The target was a PPOX class probable F420-dependent enzyme from Streptosporangiales. Its binding site spanned strands, helices and neighbouring loops, and the binder was an antibody Fv of 236 residues.

Target sequence: MGKLNEDAKELLRRPIHGWATTVRSDGSLHNTVVWVDVDGDDVVFNTALGRVKDRNLRADPRVSVSVLDPENAFHLVSVSGTAKLEEEGADEVIDRLAKKYLGVDTYPYRQPGEERVTVRVTPEQVVYSPGR

Starting design: VH: EVQLVESGGGLVKPGGSLRLSCAASGFTLDYGFMHWVRQTPEKRLEWVATISLLKGETYFPDSVKGRFTISRDNAKNSLYLQMNSLRAEDTAVYYCARSNPGSFDITEVYMDVWGQGTTVTVSS VL: DIVMTQTPLSLSVTPGQPASISCKSSQRSKYSNHNSFLNWYLQKPGQSPQLLIYYVSRRKSGVPDRFSGSGSGTDFTLKISRVEAEDVGVYYCMQVLDERLTFGGGTKVEIK

Here is the predicted structure of the unmutated complex.
Amino acid sequence: MGKLNEDAKELLRRPIHGWATTVRSDGSLHNTVVWVDVDGDDVVFNTALGRVKDRNLRADPRVSVSVLDPENAFHLVSVSGTAKLEEEGADEVIDRLAKKYLGVDTYPYRQPGEERVTVRVTPEQVVYSPGR
Amino acid sequence: EVQLVESGGGLVKPGGSLRLSCAASGFTLDYGFMHWVRQTPEKRLEWVATISLLKGETYFPDSVKGRFTISRDNAKNSLYLQMNSLRAEDTAVYYCARSNPGSFDITEVYMDVWGQGTTVTVSS
Amino acid sequence: DIVMTQTPLSLSVTPGQPASISCKSSQRSKYSNHNSFLNWYLQKPGQSPQLLIYYVSRRKSGVPDRFSGSGSGTDFTLKISRVEAEDVGVYYCMQVLDERLTFGGGTKVEIK
Repeated sequence: MGKLNEDAKELLRRPIHGWATTVRSDGSLHNTVVWVDVDGDDVVFNTALGRVKDRNLRADPRVSVSVLDPENAFHLVSVSGTAKLEEEGADEVIDRLAKKYLGVDTYPYRQPGEERVTVRVTPEQVVYSPGR
Repeated sequence: EVQLVESGGGLVKPGGSLRLSCAASGFTLDYGFMHWVRQTPEKRLEWVATISLLKGETYFPDSVKGRFTISRDNAKNSLYLQMNSLRAEDTAVYYCARSNPGSFDITEVYMDVWGQGTTVTVSS
Repeated sequence: DIVMTQTPLSLSVTPGQPASISCKSSQRSKYSNHNSFLNWYLQKPGQSPQLLIYYVSRRKSGVPDRFSGSGSGTDFTLKISRVEAEDVGVYYCMQVLDERLTFGGGTKVEIK
């Protein structure tokens, strides 16, 4: 069973844009930019109810999340696993991500009536390259 | 408070050029998509340009591709539409619009904030 | 090319009566056959367009529940259960297909 080591977690904690891949209803792949973080042994990102990632993951929980160090192309982490969608606490998660990526205490892009959803990825396969 | 204010509209002869500006306030041009949408005298809405704020990718319909460009200046928190080789059918009210700013996927955008519009008339 | 056809082109409605507006797309989403991102905008007289409904059926905050959206694939409907004077204006559907943002031709709603 794949597990994040501390060096992989350190890279994931940096404010580096990640890429999340989810599976569409026709089996094709959807790949998009996400803000990522680590919570314990899990990778987390956040989206909103009704978006493509939300719809895909409700139907098929398989997900991949990858982060590449922009300073070292050989320093990277790629995580494959199973997603759980968490509505409780999702507003706090997106606020923490906004602090990480934008330096602000509150997510500034919240739309009225929008419901945030946290995607919690339990790692099943981890590829970590420490670089050269 | 989020606001968009367009400017730069006016009367221009066919073949001429015009640059439209959209001043944004209440948010920064870091994430999401910004758009130009025009409304013809017949009251039809036509999309004319989109820019991805993170990646800088631009999108245009065939009717304006090669004639219009979209850009932004983050220091001035402003969006621009450069219109060249203008035609009579480009006569419209031009709106600046913001999509749901947390989206990185153009397929899921909707325009949550619109400006008041600026009028462009292309006439001899 | 992609065409979004709205019917009717105009409606004249007695206050308190229902209204129904159709939006039909000339093609399906290539990658989202079951994920519809059709949106509805209202332009009241003298105003800019405003978002009314997004993602087929989700009302923007502050939009009354007399507005409802439905549909899938290529066929979408906006219903107003009881039209009020403030609902007057032109309604437009919009969808992104093949990275192109396409609006419907509009439906003008008036009060009798």

All structures and binding effects described here were computed, and none should be taken as an experimental result. Numbering is sequential along each chain and follows no antibody scheme. Binder residues carry the prefix VH or VL, and unprefixed residues belong to the target.

The site included the strand residues W19, R24, H30, T32 and V33 and the helical residues V52, R55 and L102. Loops supplied H17, W35, L49 to R51, and much of the stretch from Y107 to E114. In the starting design, VH Y31 lay against H17, W35, L102 and Y109, while VH E108 and VL F37 both met R51 and V52. Each mutant was built on and compared with the reference, meaning the best design up to that point.

For the VH P101N + VL Y31Q mutant, binding to the target probably improved. In CDR-H3, VH P101 had rested on Y109, whereas the asparagine lay against Q111 and formed a backbone hydrogen bond to R51, replacing one from VH G102. In CDR-L1, VL Y31 had contacted R24, and the glutamine met V52 instead. Nearby, VH N100 shifted its packing from Q111 to Y109, and VH Y110 replaced VH D112 as a hydrogen-bond partner of Q111. Removing the proline may have let CDR-H3 settle differently, although neither change was tested alone. Both were carried forward.

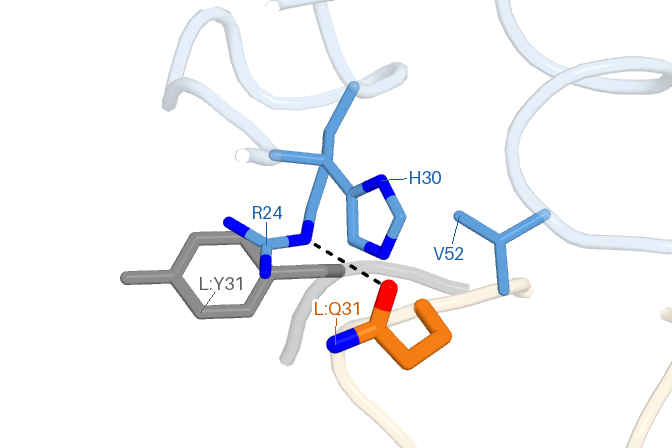
VL Y31Q near R24, H30 and V52, with the old binder laid onto the new pose, the old side chain in gray, the new one in orange and target residues in blue. Each close-up shows one of several predicted models, with close polar atoms joined by dashes; a bond that most other predictions lack is treated as absent in the text.

VH K55L + VL H34E + VL K60Y appeared beneficial to predicted binding. In CDR-H2, the leucine kept the lysine's contacts with W19 and V33, presumably suiting these nonpolar strand residues better because it carried no charge. In CDR-L2, VL K60 had lacked a stable partner, whereas the tyrosine lay against P112, a common pairing of an aromatic ring with proline. VL H34 had only grazed R55, and the glutamate made no lasting contact. The individual contributions were not separated, and all three changes entered the reference.

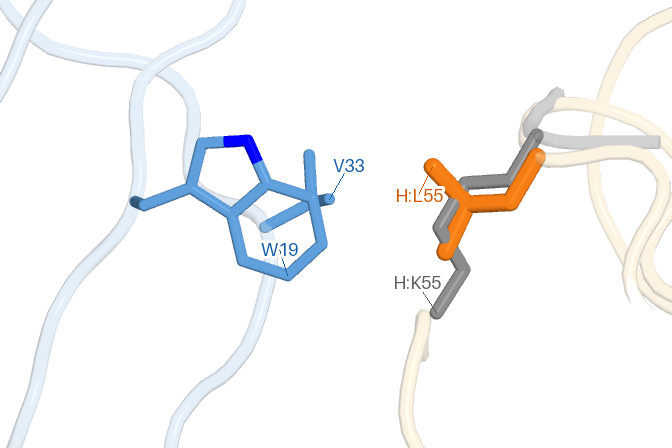
VH K55L beside W19 and V33.

Following VL N33Y + VL F37D + VL R59M, the Fv was predicted to bind the target more weakly. VL N33 had formed a backbone hydrogen bond to R55, VL F37 had covered R51, V52 and R55, and VL R59 had brushed P112. None of the replacements held a contact, and the hydrogen bond from VH Y110 to Q111 also disappeared. The aspartate formed no salt bridge despite the two nearby arginines, suggesting that this patch was better served by a broad ring than by an opposite charge. The reference was retained.

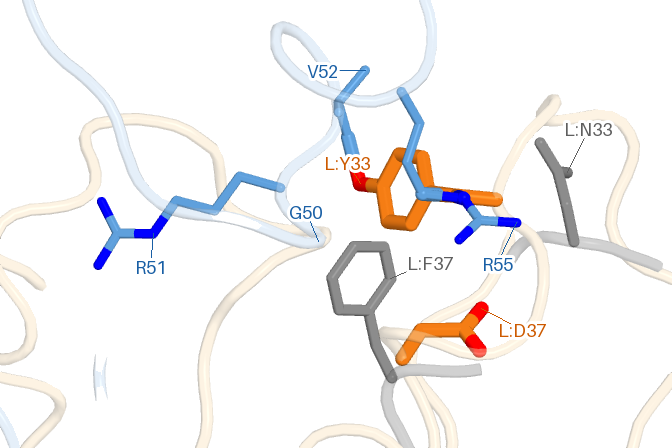
VL N33Y and VL F37D with G50, R51, V52 and R55.

For the VL N33S + VL Y55N mutant, binding probably deteriorated. Serine, like tyrosine before it, lost the backbone hydrogen bond that VL N33 made to R55. VL Y55 had been in marginal contact with R51, and the asparagine was equally marginal against R55. Elsewhere, VH N100 and VH N101 lost contacts with Q111, and VL Y60 left P112. The cost may therefore have been spread across the interface, and neither change was kept.

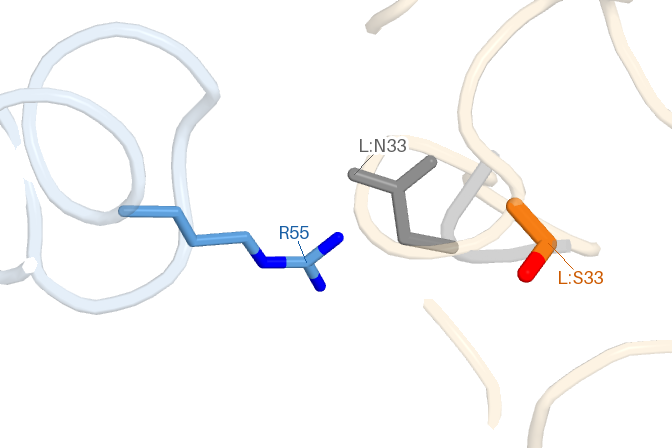
VL N33S beside R55.

VH G102F + VL R59M appeared detrimental to modelled binding. VH G102 had only skimmed R51, Y107 and Y109, while the phenylalanine pressed against W35, Y107 and Y109 and made a backbone hydrogen bond to R51. The methionine again gave up a faint contact with P112. Hydrogen bonds were also lost from VH Y110 to Q111, from VL Y54 to the P112 backbone and from VL R58 to the L49 backbone. The added ring may have gained its local packing at the expense of the fit elsewhere. The mutant was set aside.

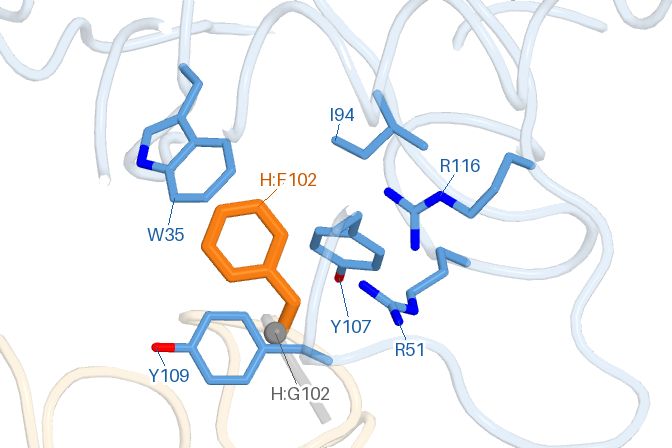
VH G102F among W35, R51, Y107 and Y109.

Following VH G102D + VH S103D, the Fv was expected to bind far more weakly. Both original residues had touched the target only lightly. VH D102 formed salt bridges with R51 and R116 and a hydrogen bond to Y107, and VH D103 paired with K53. However, VH Y31 lost its hydrogen bond to H17 and its packing against L102, and VH N101 lost its backbone bond to R51. These losses, together with the cost of stripping water from adjacent carboxylates, plausibly outweighed the new charge pairs. The reference stood.

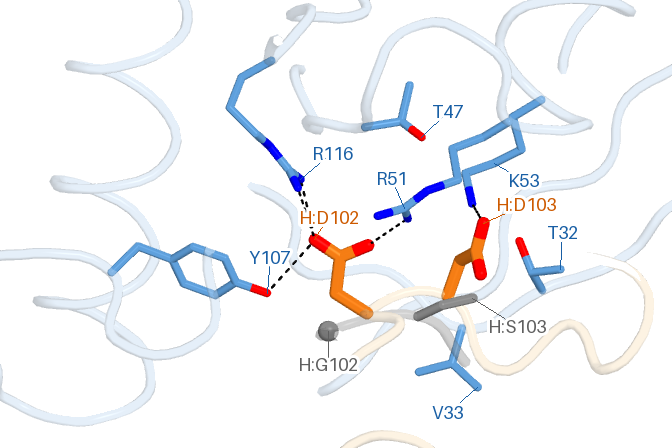
VH G102D and VH S103D with R51, K53, Y107 and R116.

For the VH S103W + VL R58T mutant, binding probably deteriorated sharply. In the reference, VH S103 had lain at the edge of R51, and VL R58 had hydrogen-bonded to the L49 backbone. The mutant could not be placed reliably on the target, so its contacts were unknown. Crowding by the tryptophan and loss of the arginine's reach were both possible causes, and the changes were dropped.

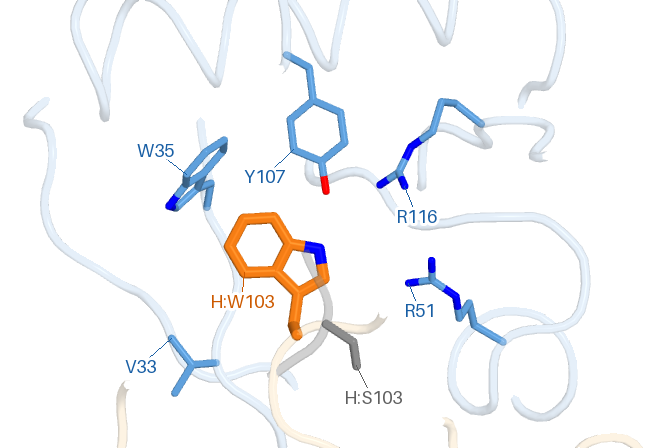
VH S103W with V33, W35, R51, Y107 and R116.

VH L54V + VH Y110A + VL Q31M appeared highly detrimental to predicted binding. The valine preserved the contact that VH L54 had made with H17, and the methionine lay against R24 and V52, where VL Q31 had only grazed R24. The alanine removed both the packing and the hydrogen bond of VH Y110 against Q111, and VL Y60 came away from P112. A looser hold on this target loop was a likely explanation, though the alanine was not tested alone. None of the changes was adopted.

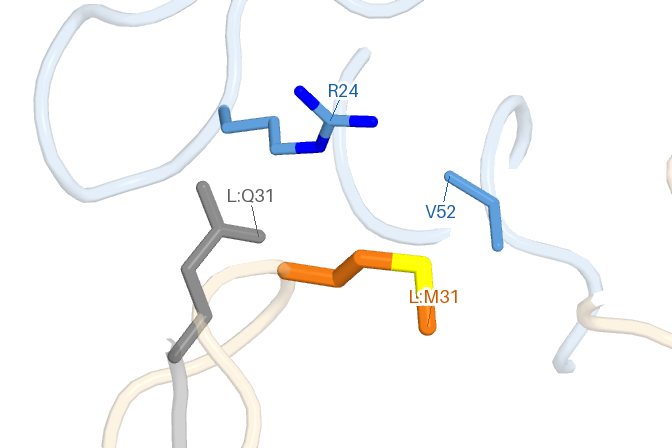
VL Q31M near R24 and V52, with the old binder laid onto the new pose.

Following VH Y110F, the Fv was predicted to bind more strongly. The phenylalanine kept the ring against Q111 and gave up the tyrosine's hydrogen bond to it, with no other contacts altered. This single change indicated that the hydroxyl was dispensable, perhaps because its bond did not repay the cost of removing it from water. The mutant became the reference.

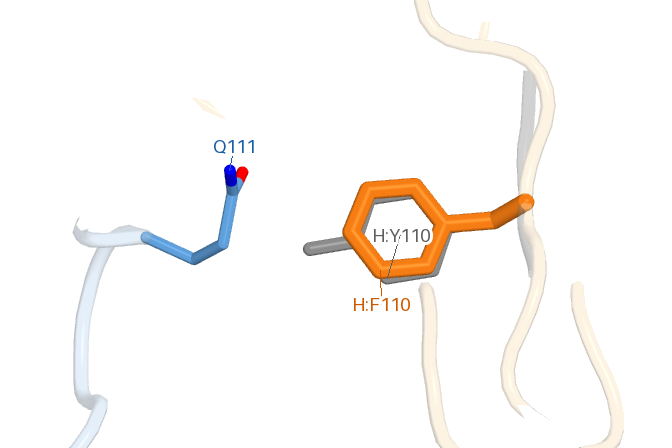
VH Y110F beside Q111.

For the VH L54T + VH L55D mutant, binding probably deteriorated greatly. VH L54 had rested against H17, which the threonine scarcely reached. VH L55 had covered W19 and V33, and the aspartate held no contact at all. Since both lysine and leucine had packed there, this surface seemed to need a length of hydrocarbon that a short, charged side chain could not supply. Both leucines were retained.

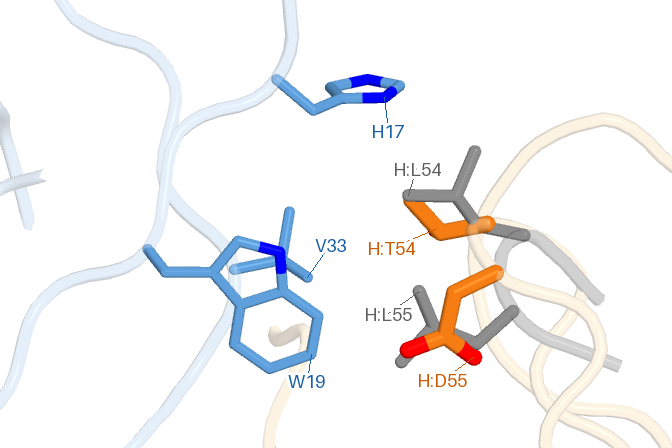
VH L54T and VH L55D with H17, W19 and V33.

VH N100T + VL Y60F + VL S61L appeared strongly detrimental to computed binding. The threonine kept the backbone hydrogen bond of VH N100 to Q111 and bonded further to that residue, but no longer lay against Y109. VL Y60 had rested on P112, whereas the phenylalanine only brushed Q111. The leucine took up packing on P112, which VL S61 had hardly touched, and VL R58 lost its bond to the L49 backbone. The new contacts apparently did not compensate for the old ones, and the reference was unchanged.

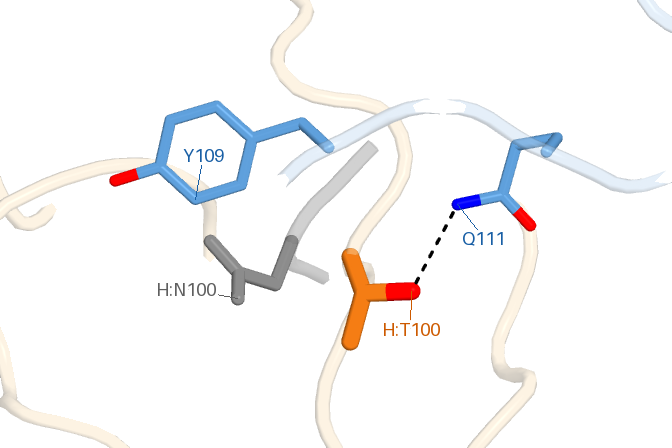
VH N100T with Y109 and Q111.

Following VH D105I + VH F110Y + VL Y54F, modelled binding was weaker. VH D105 had hydrogen-bonded to H30 and touched T32, while the isoleucine offered only packing, against H30, T32 and V52. The restored VH Y110 stayed on Q111 and bonded to E114. In the framework, VL Y54F exchanged a hydrogen bond to the P112 backbone for contact with G113 and E114. Further away, VH L55 left W19 and V33, and VH Y31 lost its packing against H17. Either the missing polar bonds or this distant loosening could have been responsible, and the changes were discarded.

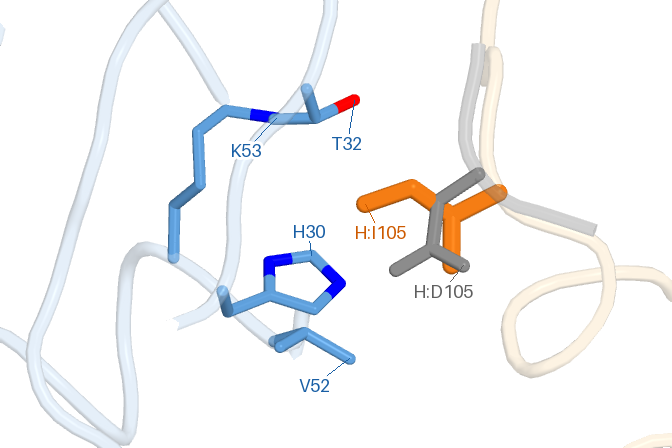
VH D105I among H30, T32, V52 and K53.

For the VH G102L mutant, binding probably deteriorated. Where the glycine had made only glancing contacts, the leucine lay against W35 and Y107 and formed backbone hydrogen bonds to R51 and Y107. Only the packing of VH D105 on T32 was lost, so the contacts did not readily explain the result. Together with the phenylalanine and aspartate mutants, it suggested that the loop depended on the small size or backbone freedom of glycine, which was kept.

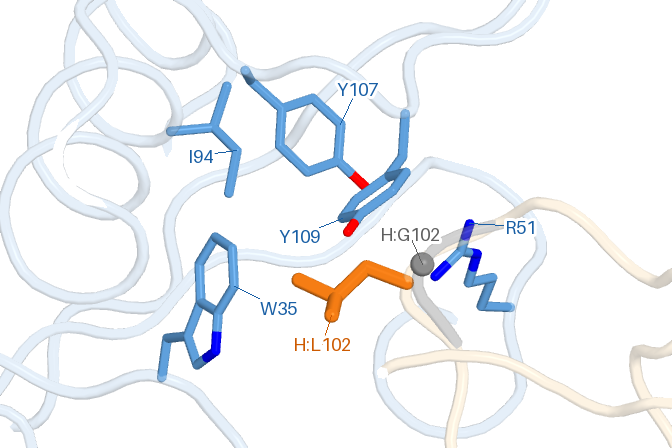
VH G102L among W35, R51, Y107 and Y109.

VH S103Y appeared detrimental to predicted binding. The serine had lightly touched R51, and the tyrosine found no stable partner. Although VL S61 gained contact with P112, the backbone hydrogen bonds from VH N100 to Q111 and from VH N101 to R51 were lost. A larger residue here may have disturbed the shape of CDR-H3, an interpretation also consistent with the aspartate and tryptophan mutants. The serine was retained.

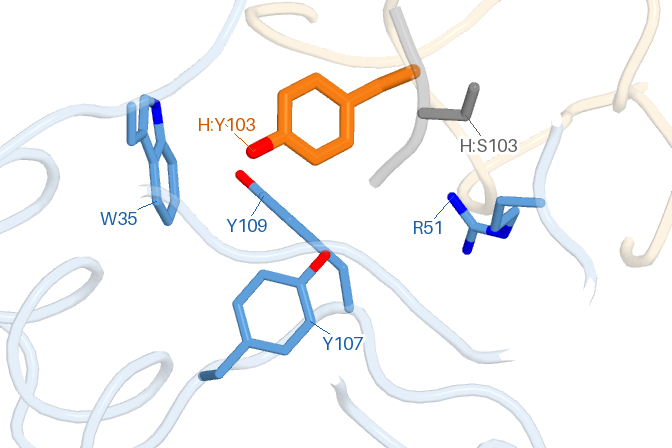
VH S103Y with W35, R51, Y107 and Y109.

The best design overall carried VH K55L + VH P101N + VH Y110F + VL Y31Q + VL H34E + VL K60Y. It was predicted to bind far better than the starting design, and its interface was modelled with confidence.

Final design: VH: EVQLVESGGGLVKPGGSLRLSCAASGFTLDYGFMHWVRQTPEKRLEWVATISLLLGETYFPDSVKGRFTISRDNAKNSLYLQMNSLRAEDTAVYYCARSNNGSFDITEVFMDVWGQGTTVTVSS VL: DIVMTQTPLSLSVTPGQPASISCKSSQRSKQSNENSFLNWYLQKPGQSPQLLIYYVSRRYSGVPDRFSGSGSGTDFTLKISRVEAEDVGVYYCMQVLDERLTFGGGTKVEIK

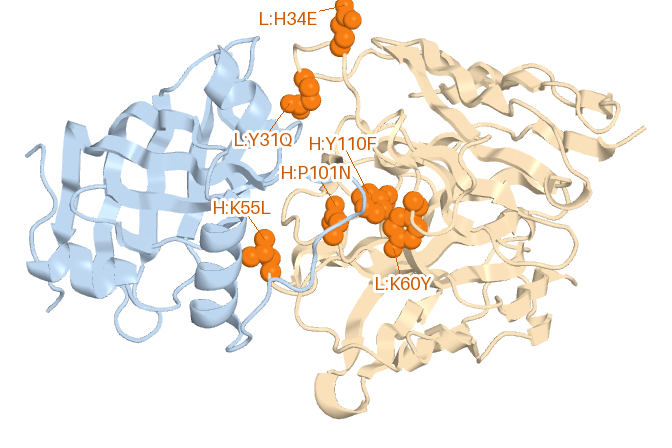
The whole final complex, with the target in pale blue, the binder in pale orange and the side chains that differ from the start as orange spheres.

Overall, the predictions favored nonpolar side chains over the target's H17, W19, V33 and W35, supplied by leucines at VH 54 and VH 55 and by the rings of VH Y31 and VH F104. Around R51 and V52, the preferred design combined the ring of VL F37 and the salt-bridging VH E108 with VH N101 and VL Q31. Along Y109 to P112, it used asparagine at VH 100, phenylalanine at VH 110 and tyrosine at VL 60. Hydrogen bonds from VH D105 to H30, from CDR-L1 to R55, and from VL Y54 and VL R58 to the target backbone completed the interface.

Only the preferences at VH 102, VH 103 and VH 110 rested on single changes, and the rest were inferred from combined changes or from contacts. The predictions disfavored enlarging VH G102 or VH S103, placing aspartate on the packing positions VH 55 and VL 37, replacing VL N33, and removing the ring at VH 110. They generally favored preserving the fit across the whole site over adding local packing or salt bridges.